User: The target is a LysR family transcriptional regulator from a Theionarchaea archaeon: MKACCKIWLESYDGKFILGEGTAQLLHAIEEKGSLSEAARLREISYAHAWRKIREIEKNLGTKVVKRRRGGKSGGSSFLTGEGKALLEEYEQLKKSVEAALQV

The starting nanobody is: QVKLEESGGGLVQAGGSLRLSCAASERLFDKYAVAWFRQAPGAEREFVAVIKWGTGKTYYADSVKGRFTISRDNAKVTVYLQMNNLKREDTAVYFCAVNVQGGPSIYPQAYDYWGQGTQVTVSS

The predicted pose of the binder on its target:
């Protein structure tokens, strides 16, 4: 058998910021360049994905996803610099914890 | 204890450039992250840029991306912030900070060591 864990980030006043599900949504946004395509990949509705992003941004106090105004393809979405830093912070923590579990 | 000393601040015209330096008193380990934050009067400290000491990977606040460049000199144990095309909104005290846990955090509270700050003033 193998040990497992769940990891998430909170603000310093205890509000949820980012866990594995939302981290995968952010990765999908960066990969697809589109929130609607990222939501499709994650098997959630566009409305649900957008709500998750708005909640993170409210709790974090800054934008993590930025829309570029688009034409007929519905525009594009990508991570802000703050969003990229946040995602890397989560991934680095995850790697550190996973390494500790192997001992 | 890591002591951090910022320098290079001053008065500059809008559109001008400045280079800030942050010298560390002792070796920085590869896992550490070093960041610049800034604080305008009456505001909270705001993330500007961060570099992973070992890998050199960088992240920037969107407000400075394309204008500011964070870099390091491993031999001098120094982190730089090259600030180009400065705007009045960039006026602040700039602080250097180290996160020994190594995350490229945008939260000031994640950082363990701080410099005293250097003033940057952008005039029109």
């Amino acid at each position: 058998m193998k040990a497992c864990c769940k990891i998430w980030l909170e603000s310093y006043d205890g509000k949820f910021i980012l866990g594995e599900g939302t981290a995968q949504l952010l990765h999908a946004i960066e990969e697809k360049g589109s929130l609607s395509e990222a939501a499709r990949l994650r098997e959630i509705s566009y409305a649900h994905a957008w709500r998750k992003i708005r909640e993170i941004e409210k709790n974090l106090g800054t934008k993590v996803v930025k829309r570029r105004r688009g034409g007929k393809s519905g525009g594009s979405s990508f991570l802000t610099g703050e969003g990229k830093a946040l995602l890397e912070e989560y991934e680095q923590l995850k790697k550190s914890v996973e390494a500790a579990l192997q001992v | 204890q890591v002591k951090l000393e910022e320098s290079g601040g001053g008065l500059v015209q809008a559109g001008g450039s400045l280079r800030l330096s942050c010298a560390a008193s002792e070796r920085l380990f590869d896992k550490y992250a070093v960041a610049w934050f800034r604080q305008a009067p009456g505001a909270e400290r705001e993330f500007v840029a961060v570099i992973k000491w070992g890998t050199g990977k960088t992240y920037y606040a969107d407000s400075v991306k394309g204008r500011f460049t964070i870099s390091r000199d491993n031999a001098k144990v120094t982190v730089y912030l090259q600030m180009n095309n400065l705007k009045r909104e960039d006026t602040a005290v700039y602080f250097c900070a180290v996160n020994v846990q190594g995350g490229p955090s945008i939260y000031p509270q994640a950082y363990d060591y701080w410099g005293q700050g250097t003033q940057v003033t952008v005039s029109s």

Where do they meet?

Model: All structures and outcomes here are computed, not measured. The site is largely helical, including the target's Leu60, Lys84, Ala85, Gln92 and acidic Glu82, Glu88 and Glu89, plus Tyr12 on a loop and Lys66 on a strand. The nanobody uses its CDR2 and CDR3 loops and some framework. Numbering is sequential along each chain, not an antibody scheme.

User: In the binder, arginine in place of Lys52 and valine in place of Tyr59 would impair recognition. True?

Model: True, predicted recognition is impaired. In CDR2, Lys52 hydrogen-bonds to target Gln92, while Tyr59 rests against target Lys84, Ala85 and Glu88. Valine may be too short to cover that patch, but the variant has no reliable pose, and either edit could be responsible.

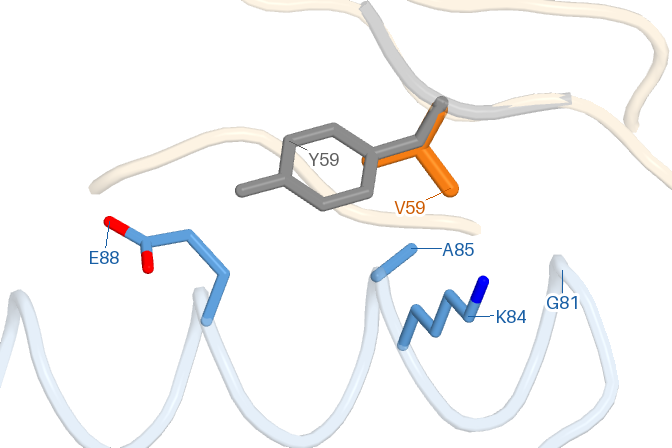
Valine in place of Tyr59, overlaid on the earlier pose near target Lys84, Ala85 and Glu88, with the old side chain gray, the new orange and the target blue. The close-ups each come from a single predicted structure, whose polar contacts are dashed; the description keeps to bonds found in a majority of the models.

User: Should I expect lysine in place of Gly103 to leave binding intact, or change it?

Model: Expect a change for the worse. This CDR3 glycine grazes target Glu89 and Gln92. Lysine looks compatible with the acid, but the variant's placement is uncertain, so contacts offer no explanation.

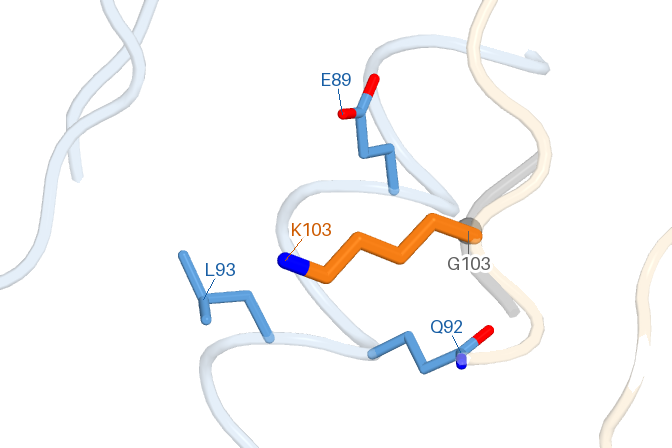
Lysine in place of Gly103, near target Glu89 and Gln92.

User: With glutamine in place of Tyr59 and serine in place of Gly103, does it bind less or more avidly?

Model: Less avidly, as modelled, and without a dependable pose. Losing either the ring's packing or glycine's flexibility could matter.

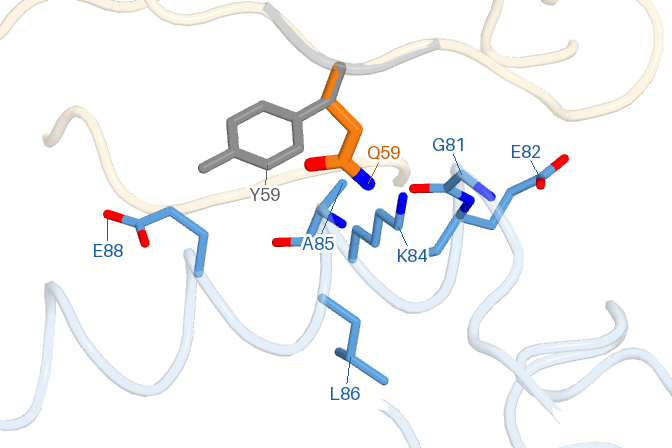
Glutamine in place of Tyr59, overlaid near target Lys84, Ala85 and Glu88.

User: How does leucine in place of Gly102 affect the bound state?

Model: It is predicted to be destabilised. Gly102's backbone hydrogen-bonds to target Gln92. A side chain might disturb that arrangement, though no clear pose emerges to confirm it.

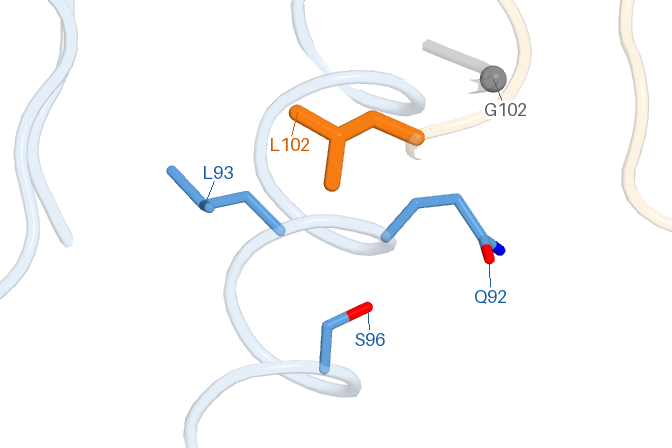
Leucine in place of Gly102, near target Gln92 and Leu93.

User: Is the effect on affinity of arginine in place of Gly103 and glycine in place of Ala110 positive, negative, or null?

Model: Positive, by prediction, making this the best design so far. Both positions previously only brushed the target. Now Arg103 lies against target Glu89, a suitable charge partner, and Gly110's backbone hydrogen-bonds to target Tyr12. Target Glu88 gains a salt bridge from binder Lys52 and a hydrogen bond from binder Tyr59, although binder Gly102 loses its bond. Both edits carry forward, their contributions unseparated.

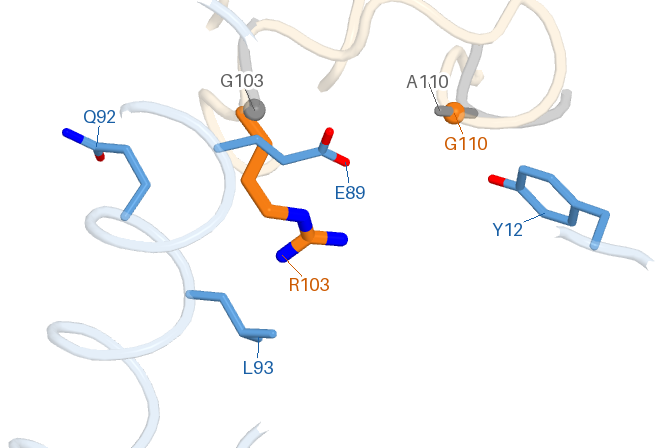
Arginine in place of Gly103 and glycine in place of Ala110, near target Tyr12 and Glu89.

User: Alanine in place of Gly102 and proline in place of Ser105 would impair recognition. True?

Model: True, predicted recognition is greatly impaired, with no settled pose. Gly102 only skims target Gln92, while Ser105 hydrogen-bonds to target Glu89. Proline cannot donate that bond, and both edits may constrain the loop.

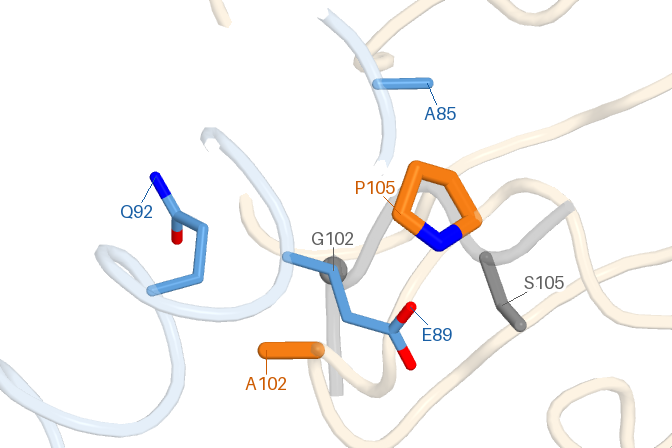
Alanine in place of Gly102 and proline in place of Ser105, overlaid near target Glu89 and Gln92.

User: Should lysine in place of Tyr59 leave binding intact, or change it?

Model: Change it, much for the worse, in the predictions. The pose is unresolved, but this lone edit suggests that a flexible positive charge cannot replace tyrosine's packing and its hydrogen bond to target Glu88.

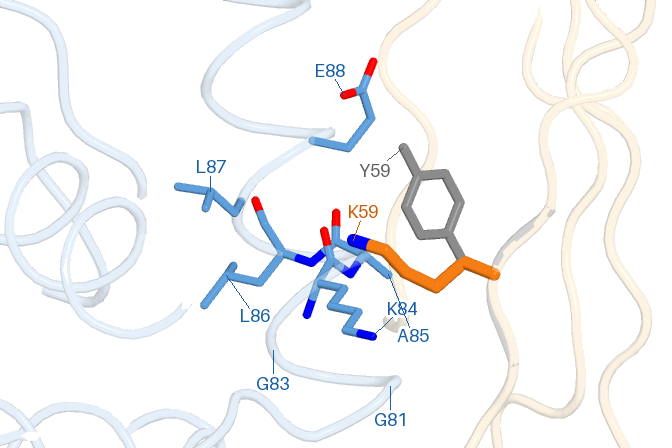
Lysine in place of Tyr59, overlaid near target Lys84 and Glu88.

User: With phenylalanine in place of both Tyr59 and Pro104, is binding less or more avid than in the best design so far?

Model: Far less avid, as computed, with no trustworthy placement. Position 59 loses its hydrogen-bonding hydroxyl, and 104 loses the compact ring nestled against target Glu88 and Glu89. Either could be costly.

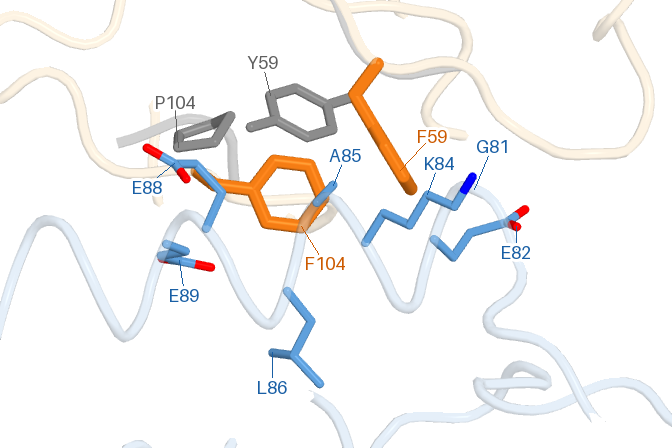
Phenylalanine in place of Tyr59 and Pro104, overlaid near target Ala85, Glu88 and Glu89.

User: How would you characterise the bound state with tryptophan in place of Tyr59, lysine in place of Arg103 and glycine in place of Pro104?

Model: Strongly destabilised in the model, and poorly defined. All three original residues touch target Glu88 or Glu89, and keeping a positive charge at 103 is apparently insufficient here.

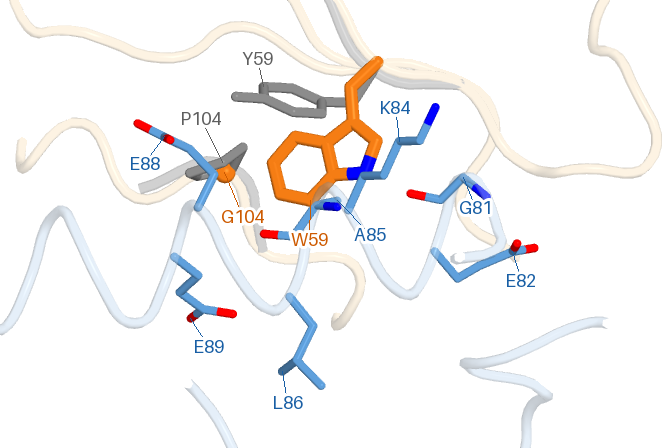
Tryptophan in place of Tyr59 and glycine in place of Pro104, overlaid near target Glu88 and Glu89.

User: Is glutamate in place of Arg103 positive, negative, or null for affinity?

Model: Strongly negative for predicted affinity. Arginine lies against target Glu89, so repulsion between two acids is plausible, although the variant cannot be placed reliably.

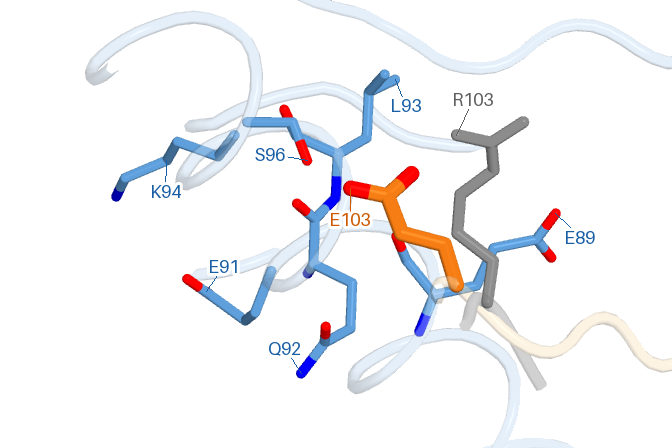
Glutamate in place of Arg103, overlaid near target Glu89 and Gln92.

User: Arginine in place of Tyr59 and threonine in place of Gly110 would impair recognition. True?

Model: True, modelled recognition suffers severely, leaving the pose uncertain. The aromatic ring is gone again, and threonine may hinder the backbone's approach to target Tyr12.

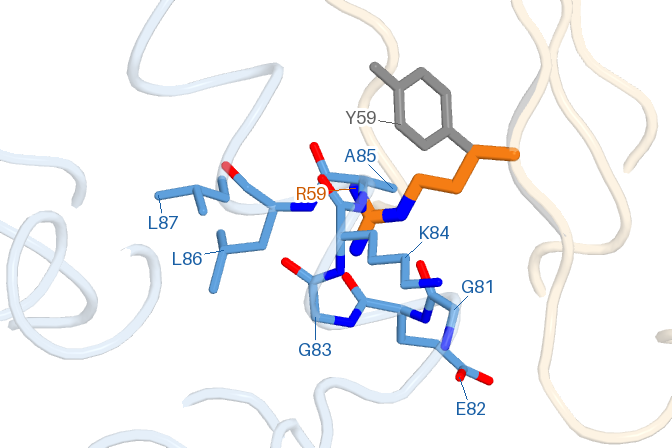
Arginine in place of Tyr59, overlaid near target Lys84 and Ala85.

User: Should I expect serine in place of Asp30 to change binding?

Model: Expect it to stay about the same. Neither residue at this CDR1 position keeps contact with the target. Binder Asp62 adds packing against target Lys66, but the edit is not kept.

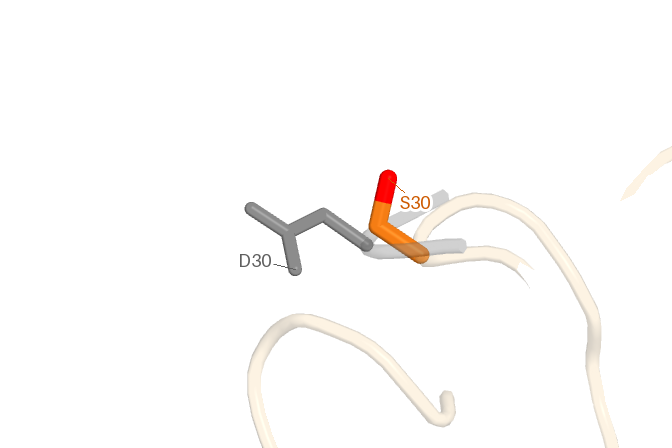
Serine in place of Asp30, with no target residue nearby.

User: With tryptophan in place of Tyr59, tyrosine in place of Arg103 and asparagine in place of Ile106, does it bind less or more avidly?

Model: Much less avidly, by prediction, with no convincing pose. Ile106 sits against target Leu60 and Glu82, and polar asparagine probably suits the leucine poorly. The bulkier ring at 59 and lost charge at 103 could also contribute.

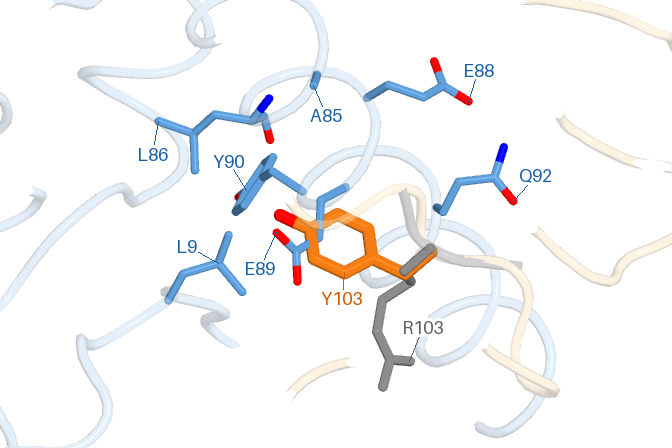
Tyrosine in place of Arg103, overlaid near target Glu89 and Gln92.

User: What does leucine in place of Tyr107 do to the bound state?

Model: The modelled bound state is stabilised, and the edit is kept. Like tyrosine, leucine contacts target Tyr12 and Leu60, perhaps fitting this hydrophobic patch more easily. Binder Asp62 gains packing against target Lys66, and binder Gly102 recovers its bond to target Gln92.

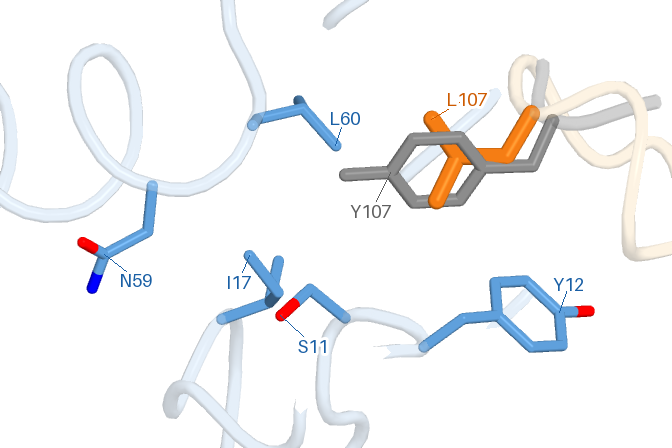
Leucine in place of Tyr107, near target Tyr12 and Leu60.

User: Is the effect of arginine in place of Gly110 positive, negative, or null?

Model: Negative for computed affinity. Arginine forms a salt bridge with target Glu89, and binder Ser105 gains a hydrogen bond there, but the backbone bond to target Tyr12 disappears. That close approach may be worth more than another charge pair.

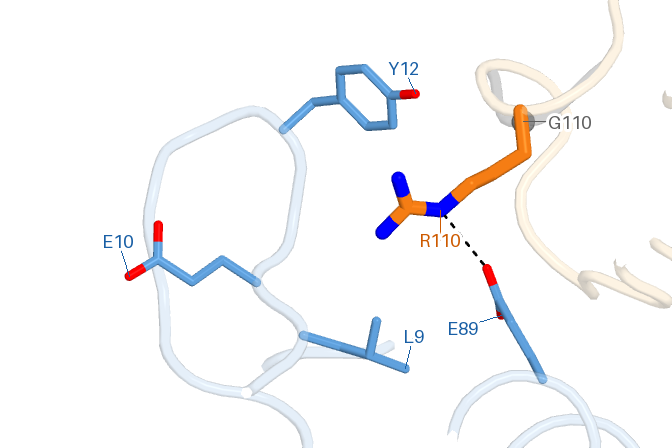
Arginine in place of Gly110, near target Tyr12 and Glu89.

User: Valine in place of Ala33 would impair recognition. True?

Model: Not true; predicted recognition stays roughly steady. Neither CDR1 residue engages the target consistently. Target Gln92 gains packing from binder Arg103 and loses its bond to binder Gly102. Alanine stays.

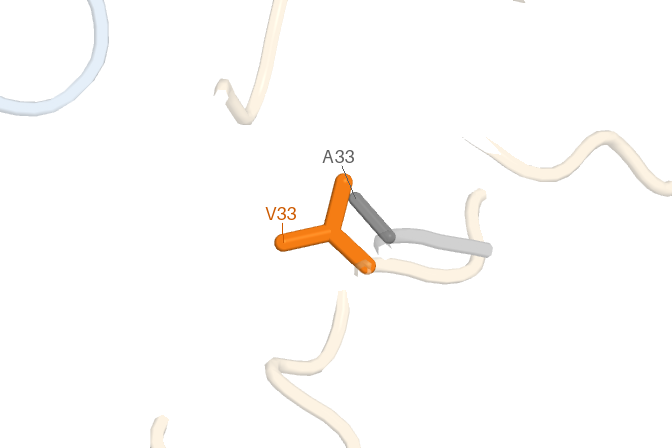
Valine in place of Ala33, with no target residue nearby.

User: Should proline in place of Phe29, threonine in place of Lys31 and alanine in place of Thr58 leave binding intact, or change it?

Model: Change it for the better, according to the predictions, and all three carry forward. None of these CDR1 and CDR2 positions steadily touches the target before or after, so contacts do not explain the gain.

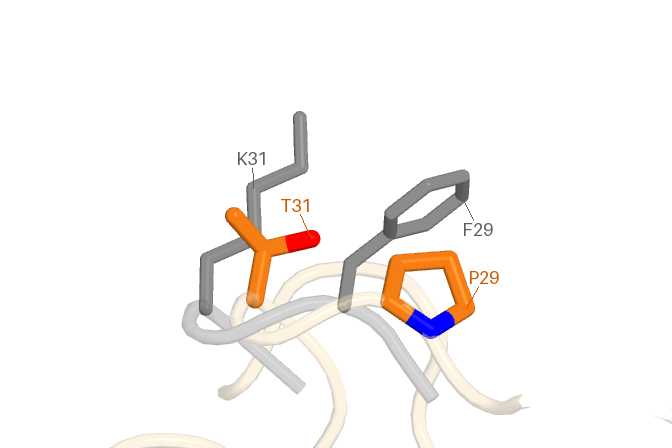
Proline in place of Phe29 and threonine in place of Lys31, with no target residue nearby.

User: With tyrosine in place of Leu107, does the variant bind less or more avidly than the best design so far?

Model: Far less avidly, as modelled. Leucine touches both Tyr12 and Leu60 of the target, whereas the restored tyrosine now meets only Leu60. This supports leucine being the better fit.

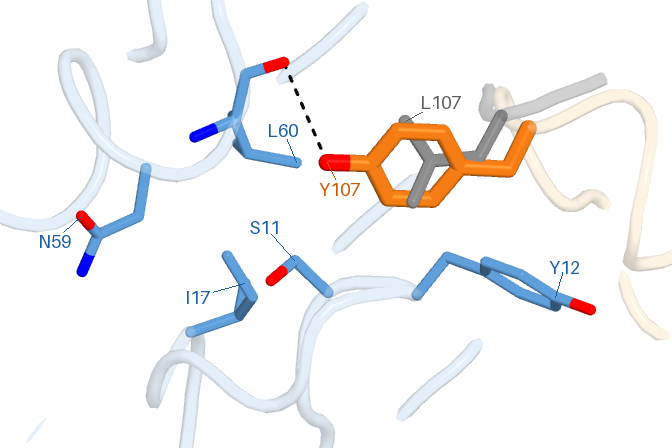
Tyrosine in place of Leu107, near target Tyr12 and Leu60.

User: Which design is best overall?

Model: The one carrying Pro29, Thr31, Ala58, Arg103, Leu107 and Gly110: QVKLEESGGGLVQAGGSLRLSCAASERLPDTYAVAWFRQAPGAEREFVAVIKWGTGKAYYADSVKGRFTISRDNAKVTVYLQMNNLKREDTAVYFCAVNVQGRPSILPQGYDYWGQGTQVTVSS

It is predicted to bind far better than the start, with moderate confidence in its interface.

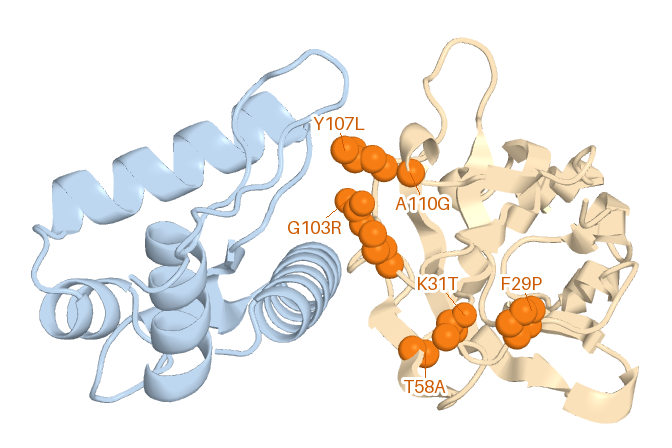
The final complex, with the target pale blue, the binder pale orange and changed side chains as orange spheres.

User: What does this target want from a binder?

Model: The predictions favor well-placed positive charges and snug packing along its acidic helix. Binder Lys52 and Arg103 form salt bridges with target Glu88 and Glu89 respectively, Tyr59 supplies a ring and a hydrogen bond, and Pro104 sits against both acids. Aliphatic Ile106 and Leu107 on the binder together cover target Leu60 and Tyr12.

The binder's backbone bonds to target Gln92 through Gln101 and Gly102, and to target Tyr12 through Gln109 and Gly110. Framework Asp62 pairs with target Lys66, though no variant tests it.

The predictions argue against an acid at 103, tyrosine at 107 and bulk at 102 or 110. Every variant replacing binder Tyr59 or Pro104 also fares worse, though mostly alongside other edits. Avoid adding positive charge indiscriminately: lysine at 59 or 103 and arginine at 110 each lower predicted binding despite the nearby acids.